# A nanobody against a DUF2199 protein

The target is a DUF2199 domain-containing protein from Xanthomonadaceae, possibly one domain of it: MKAAMSGETMLPCSCCGELVALSDMEYSFTFPDAYHALDNAARCAPDTFCDANFCAIGGGQLFVRGVIPLPVEGGGDYCIGAWVELVEHDWRLARMMWDEPGNDRVPEFAGTLANHIPRVYEFSTLGLELRVQLHDDTRPTFRLLDSGHPLEDEQRQGITPHRAAFFTGLPDLD

The starting binder is a 113-residue nanobody: DVQLVESGGGLVQPGGSLRLSCAASESDFSTRSMAWYRQGPGEQRELVAVIQALGITDYADSVKGRFTISRDNAKNMVYLLMSNLRPEDTAVYYCNRGKSGPWGQGTQVTVSS

Predicted structure:
């Protein structure tokens, strides 16, 4: 029997009946896949940048960083930090509103997932259709549309603590 | 609501080919991903192939290299070209946008000698 370490929570898992240690760590992408794929020369091109929250690639691709919350059995969310591609209007709106109050009143807008989550699903997560909700004082949240991909099933139904621990154990993305 | 009509199924020998068609009546067809699913005898319905609105495709490992999904947005059609068919491909095939019904009646594909 494994005792809980400092900063870990022991949750019963309905899938196996065992207590599962769960850390607070988040599985997160540093870059949209399109930016990650650029060589150094392309990253230095005009109108190309990637900071902690926003990314633009000179050919007109525009991205925002946020989270995909997955509800966890027993309470709370496991969040996957990810990037979403936006049309220009919504990208500029997100930038304009970023440090302003009233983000909760901005209607959800469309986006597509800009990261492939490796080694988890048979189908790629890249390009999954979703809605972006801006928030005051926290990162945007992403809600996947039903397109048949199992990641949407997991977001809608929730995941077990064992499944959350699985995500935590995935290799570094950068 | 979406009306989905699958067709093109039939009986084929192993190694054979079939082309399935899906007619969709939904007005937002061209803005969403579409997919083919299949359900074998006594099995759960499984995702087989996906095509995004802009044409990017993905496939289940079991059919990769043998099946090709395509779409014609002008006609609101989705297709599945199945090549080198195997007995384990025997199933009722369905198209849908997602998993949240309604489902069409499907089209039966039977691969048998």
């Amino acid at each position: 029997m494994k005792a809980a370490m400092s900063g870990e929570t022991m949750l019963p898992c309905s899938c196996c009946g065992e207590l599962v240690a769960l850390s607070d760590m988040e599985y997160s992408f540093t870059f949209p896949d399109a930016y990650h794929a650029l060589d150094n020369a392309a990253r230095c091109a005009p109108d190309t940048f990637c900071d902690a929250n926003f990314c633009a690639i000179g050919g007109g691709q525009l991205f925002v960083r946020g989270v995909i919350p997955l509800p966890v059995e027993g309470g709370g969310d496991y969040c996957i930090g990810a990037w979403v591609e936006l049309v220009e209007h919504d990208w500029r709106l997100a930038r304009m509103m970023w440090d302003e109050p009233g983000n909760d009143r901005v209607p959800e807008f469309a986006g597509t997932l800009a990261n492939h989550i490796p080694r988890v699903y048979e189908f790629s997560t890249l390009g999954l259709e979703l809605r972006v909700q801006l928030h005051d004082d926290t990162r945007p949240t992403f809600r996947l549309l039903d397109s048949g991909h199992p990641l949407e099933d997991e977001q809608r139904q929730g995941i077990t603590p064992h499944r959350a621990a699985f995500f935590t154990g995935l290799p570094d993305l950068d | 609501d979406v009306q989905l009509v699958e067709s093109g199924g039939g009986l084929v020998q192993p190694g054979g080919s079939l082309r399935l068609s899906c007619a969709a009546s939904e007005s937002d067809f061209s803005t969403r991903s579409m997919a083919w699913y299949r359900q074998g005898p006594g099995e759960q319905r499984e995702l087989v192939a996906v095509i995004q609105a802009l044409g990017i495709t993905d496939y289940a490992d079991s059919v990769k290299g043998r099946f090709t999904i395509s779409r014609d947005n002008a006609k609101n059609m989705v297709y599945l070209l199945m090549s080198n068919l195997r007995p384990e491909d025997t199933a009722v095939y369905y198209c849908n946008r997602g998993k949240s019904g309604p489902w069409g009646q499907g089209t039966q594909v039977t691969v048998s000698s």

The site spans the target's E122–E129 segment, where a loop runs into a strand, and the loop and helix from L145 to R156, with E85 and T112 on strands nearby. At the start, the binder's CDR1 meets target E129 and L145, its CDR2 and framework surround F123, and its CDR3 lies against D146 and D153. Numbering is sequential along each chain and follows no antibody scheme.

All structures and outcomes here are computed, and none is measured in an experiment. Each step makes one or two replacements in the current lead, initially the starting binder, and is compared with it.

## Step 1: S33Y+D58L

S33Y+D58L is predicted to weaken binding greatly and is set aside. In the lead, CDR1's S33 hydrogen-bonds to target E129 through both backbone and side chain, while CDR2's D58 rests on target F123 and bonds to the S124 backbone. The variant cannot be placed reliably. Tyrosine may be too bulky, and leucine has no polar side chain, but their effects cannot be separated here.

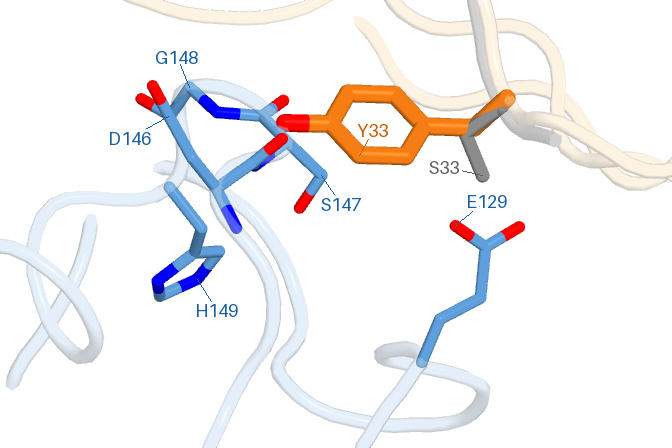
S33Y laid onto the lead's pose near E129 and S147, with the old side chain gray, the new one orange and target residues blue. The close-ups each come from a single predicted structure, whose polar contacts are dashed; a bond that most other predictions lack is treated as absent in the text.

## Step 2: Y59F+K99L

Y59F+K99L is a much poorer predicted binder, so the lead stands. Y59 in CDR2 only grazes the target, whereas K99 in CDR3 lies against target G148 and forms a salt bridge with D153. No dependable pose emerges. Losing that charge pair is a plausible cause, though Y59F may contribute.

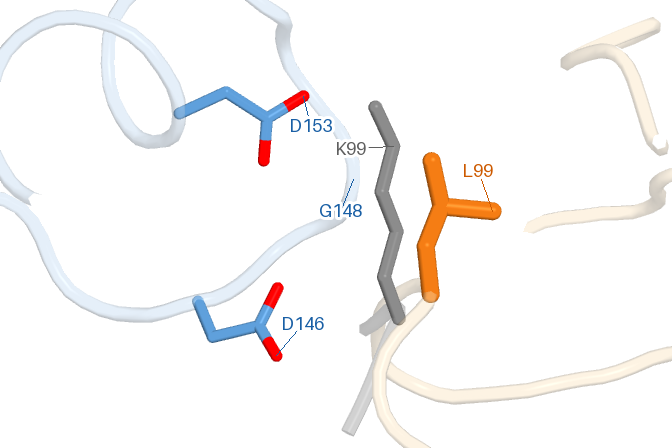
K99L laid onto the lead's pose, beside target D146, G148 and D153.

## Step 3: G98S

G98S is predicted to be very harmful and is dropped. This CDR3 glycine merely brushes target D146–G148, yet the serine variant has no trustworthy pose. The contacts do not explain this. Glycine may allow a backbone shape or a close approach that any side chain would hinder.

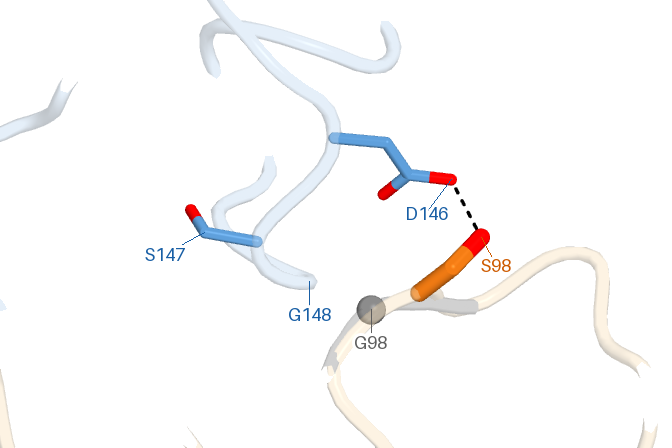
G98S beside target D146, S147 and G148.

## Step 4: G98H+K99N

With G98H+K99N, predicted affinity is far lower, and neither replacement is kept. The variant again lacks a reliable placement. Histidine adds a ring where even serine fares badly, and neutral asparagine cannot reproduce K99's salt bridge to target D153. Either could be responsible.

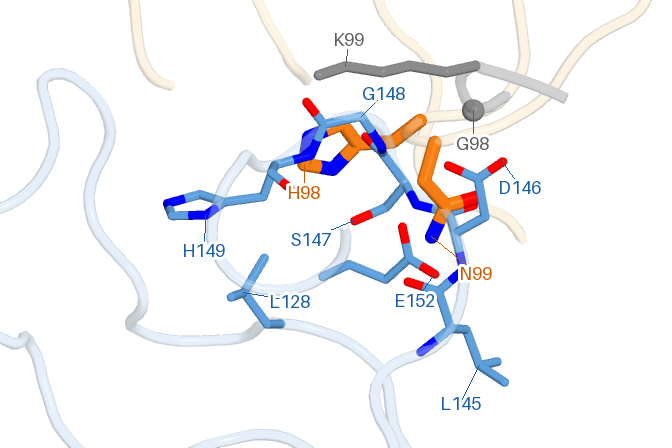
G98H+K99N laid onto the lead's pose, along target L145–H149.

## Step 5: Q52R+L54R

Q52R+L54R is predicted to strengthen binding and becomes the current lead. Both positions lie in CDR2. Q52 touches target G127 and bonds to the L126 backbone, while R52 gives up that bond and lies along G127 and L128. L54 has no persistent partner, but R54 reaches both target E85, with a salt bridge, and T112, with a hydrogen bond.

Elsewhere, binder R32 gains a hydrogen bond to target S147, the A53 backbone bonds to E129, and I56 settles against L126. A long cationic side chain seems well suited to reaching E85, although the gain belongs to the pair.

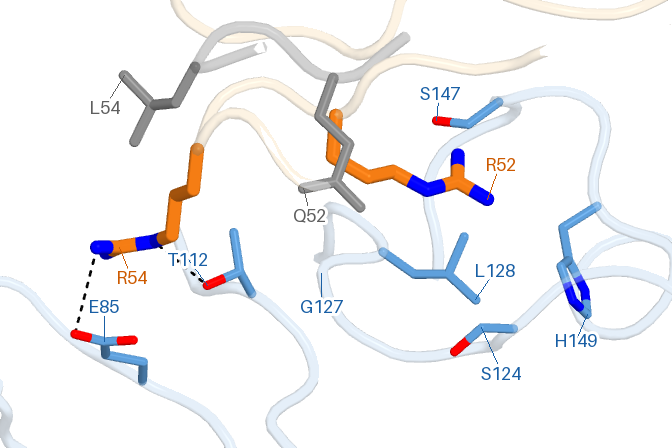
Q52R+L54R with target E85, T112, G127 and L128.

## Step 6: K99R+S100R

K99R+S100R is a better predicted binder and takes over as the current lead. Both CDR3 positions keep their backbone bonds to target D146. R99 adds a hydrogen bond to the G148 backbone, though it lacks lysine's salt bridge to D153. R100 trades serine's side-chain bond to D146 for salt bridges with E152 and D153, and lies against D146 and R156. Binder R52 also gains a bond to the target's S147 backbone.

The acidic helix probably rewards the extra positive charge enough to offset the nearness of target R156. Neither replacement can be credited alone.

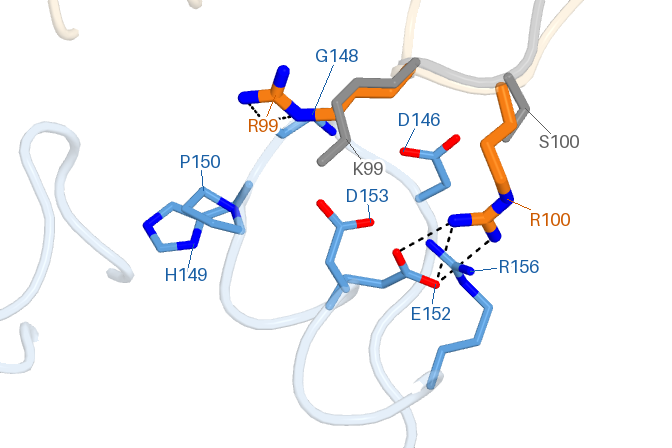
K99R+S100R with target D146, G148, E152, D153 and R156.

## Step 7: R52T+D58N

Predicted affinity is lower for R52T+D58N, which is not carried forward. The short T52 still touches target G127 but loses arginine's contact with L128 and its bond to the S147 backbone. N58 sits against F123 and S124 without aspartate's hydrogen bond. Both losses may matter.

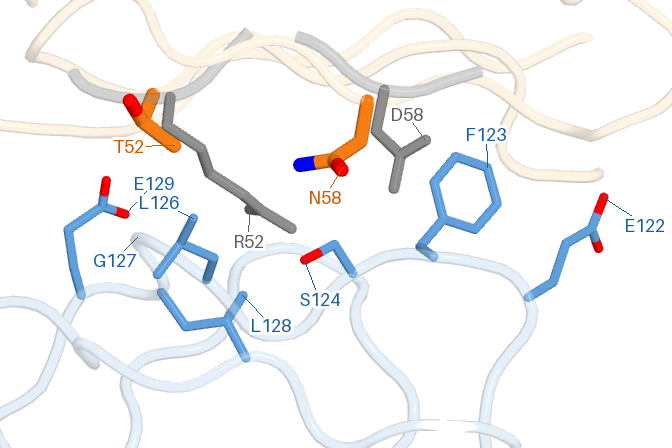
R52T+D58N beside target F123, S124, G127 and L128.

## Step 8: D58L

D58L alone is predicted to weaken binding sharply, leaving the lead unchanged. Leucine contacts target F123 and S124 but cannot bond to the S124 backbone. Binder R52 meanwhile exchanges its bond to S147 for bonds to the S124 and L126 backbones. Despite the aromatic neighbor, position 58 appears to need aspartate's polar interaction more than added hydrophobic surface.

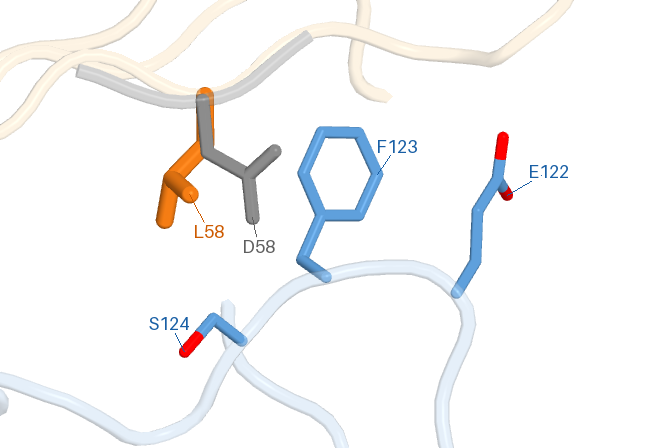
D58L beside target E122, F123 and S124.

## Step 9: R97L+G98Y

R97L+G98Y is predicted to be severely harmful and is discarded. Both original CDR3 residues only skim target D146–G148, and the variant yields no credible pose. The result fits a need for glycine at 98, but leaves the role of R97 unresolved.

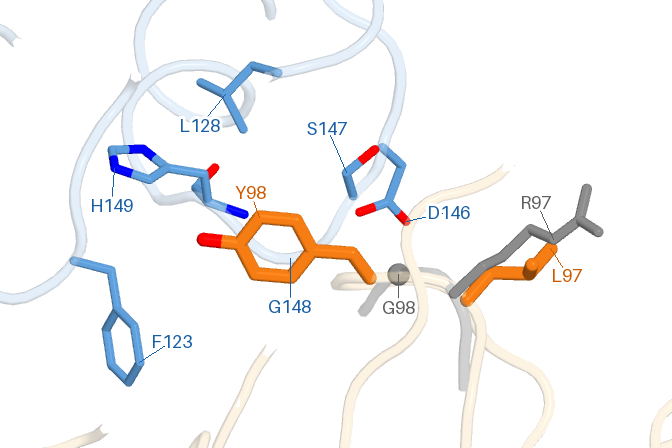
R97L+G98Y laid onto the lead's pose, near target F123, L128 and D146–H149.

## Step 10: A53W+Y59F

A53W+Y59F is a poorer predicted binder and is not kept. In this lead, CDR2's A53 makes only glancing contact with target E129, whereas W53 rests on T112. Position 59 stays marginal beside F123. Binder D61 gains contact with target E122, but R32 and R52 lose their bonds to S147, and R52 leaves G127. The large indole may unsettle its neighbors, although Y59F could share the blame.

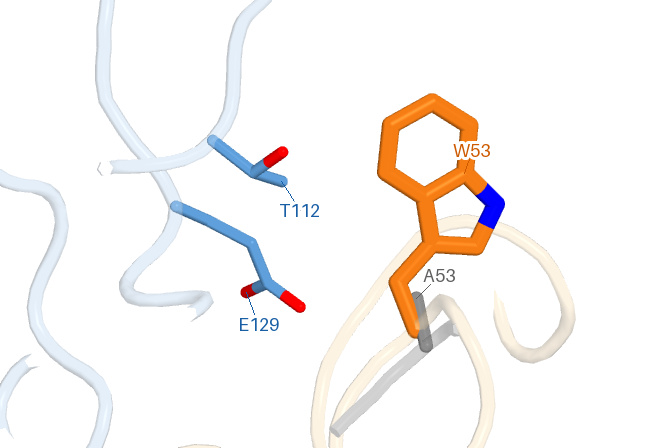
A53W beside target T112 and E129.

## Step 11: R52Y+D58N

R52Y+D58N gives a far lower predicted affinity, so the lead stays. Y52 covers target G127 and L128 as arginine does, but makes no bond to the S147 backbone. N58 touches S124, having lost both the hydrogen bond there and the contact with F123. Binder R32 also loses its bond to S147. The comparison with step 7 suggests that, alongside N58, tyrosine suits position 52 even less than threonine.

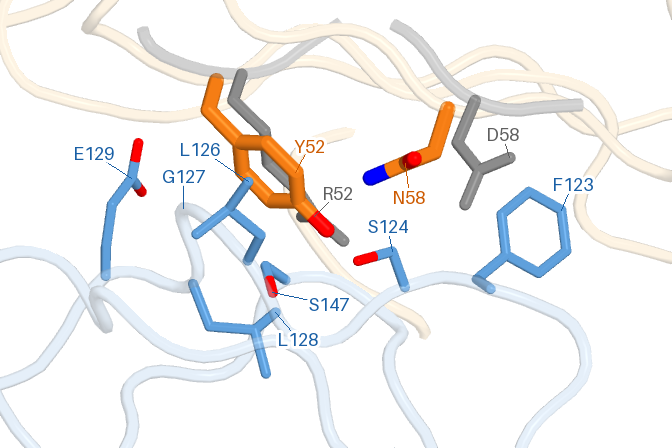
R52Y+D58N with target F123, S124, G127, L128 and S147.

## Step 12: R100W

R100W is predicted to weaken binding and is set aside. Tryptophan keeps the backbone bond to target D146 and the contacts with D146 and R156, but forfeits the salt bridges to E152 and D153. Binder R52 loses its S147 bond too. Since relieving the like-charge approach to R156 does not compensate, charge pairing seems to matter more here than bulk.

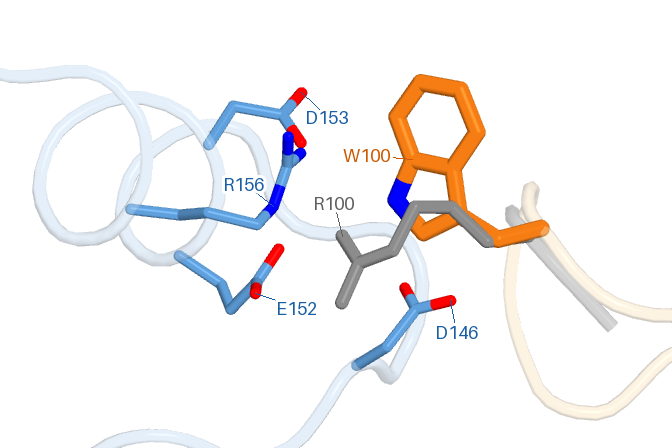
R100W among target D146, E152, D153 and R156.

## Step 13: A53S

A53S is predicted to be helpful and becomes the current lead. Where alanine hardly reaches target E129, serine lies against it and hydrogen-bonds through both backbone and side chain. Binder R32 loses its bond to S147, evidently an affordable cost. A small hydroxyl donor probably suits this spot because it engages the glutamate without crowding CDR2.

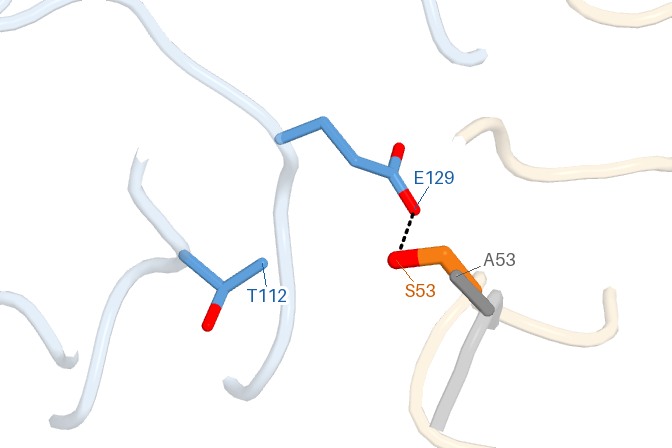
A53S beside target T112 and E129.

## Step 14: S33H

S33H is a far poorer predicted binder and is dropped. H33 keeps the backbone bond to target E129 and touches E129 and S147, but serine's side-chain bond is gone. Binder R32 gains a salt bridge to E129 while leaving L145 and the D146 backbone, and R52 switches from the S147 backbone to those of S124 and L126. The ring appears to disturb a network that serine fits neatly.

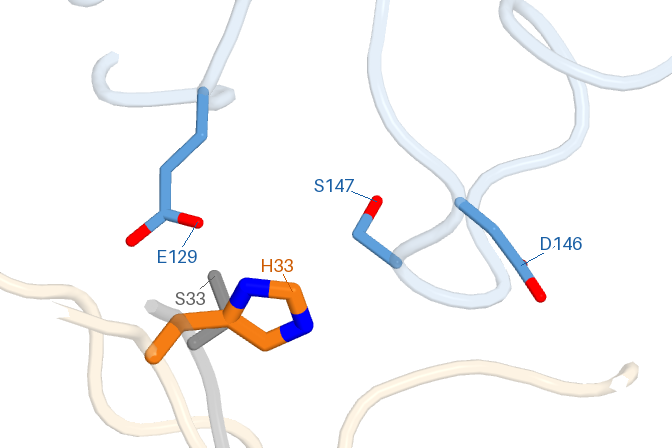
S33H with target E129, D146 and S147.

## Step 15: S33D+D58E

S33D+D58E is predicted to weaken binding greatly and is not kept. D33 retains the backbone bond to target E129 but puts a negative charge where serine donates a hydrogen bond. Binder R32 pairs with E129 and leaves L145, R52 loses its S147 bond, and S53 loses its backbone bond to E129. E58 preserves the F123 contact and the S124 bond. Repulsion at 33 is thus the likelier cause, though neither replacement is tested alone.

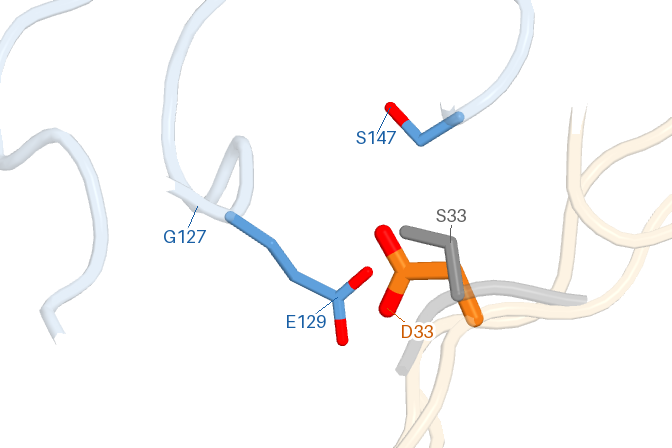
S33D beside target G127, E129 and S147.

## The final design

The best design comes from step 13 and carries Q52R+A53S+L54R+K99R+S100R. It has a confidently modelled interface and is a far better predicted binder than the start: DVQLVESGGGLVQPGGSLRLSCAASESDFSTRSMAWYRQGPGEQRELVAVIRSRGITDYADSVKGRFTISRDNAKNMVYLLMSNLRPEDTAVYYCNRGRRGPWGQGTQVTVSS

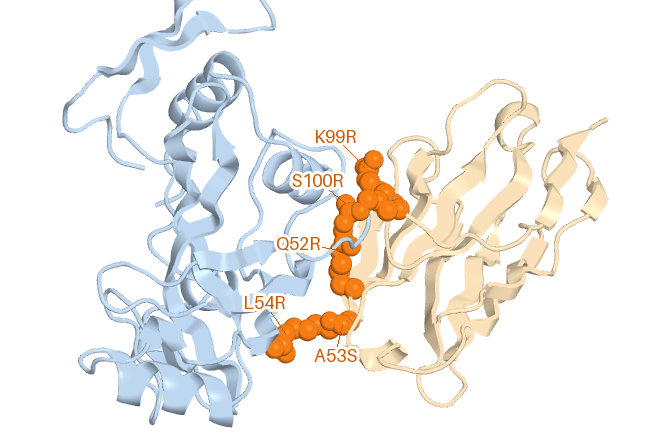
The final complex, with the target pale blue, the binder pale orange and the side chains that differ from the start as orange spheres.

## What this target wants

The predictions favor long, positive side chains facing the target's outlying acids. In the final model, binder R54 pairs with E85, R99 with D153, and R100 with D146 and E152, so the CDR3 partners have shifted since step 6. Binder R52 links target G127 with the S147 backbone.

Around target E129, they favor small hydroxyl donors, with serine at binder positions 33 and 53. Aspartate is favored at 58, where it bonds to the target's S124 backbone. Binder L47, V50 and A60 enclose target F123, I56 covers L126, and R32 meets L145 and D146, though these positions go untested.

The predictions argue against any side chain at 98, a ring at 33 and leucine at 58. With less certainty, because the replacements come in pairs, they also disfavor an acid at 33, bulk at 53 and neutral residues at 52 or 99. At 100 they prefer arginine to tryptophan, in keeping with a site where well-placed charges and hydrogen bonds appear to count for more than added hydrophobic bulk.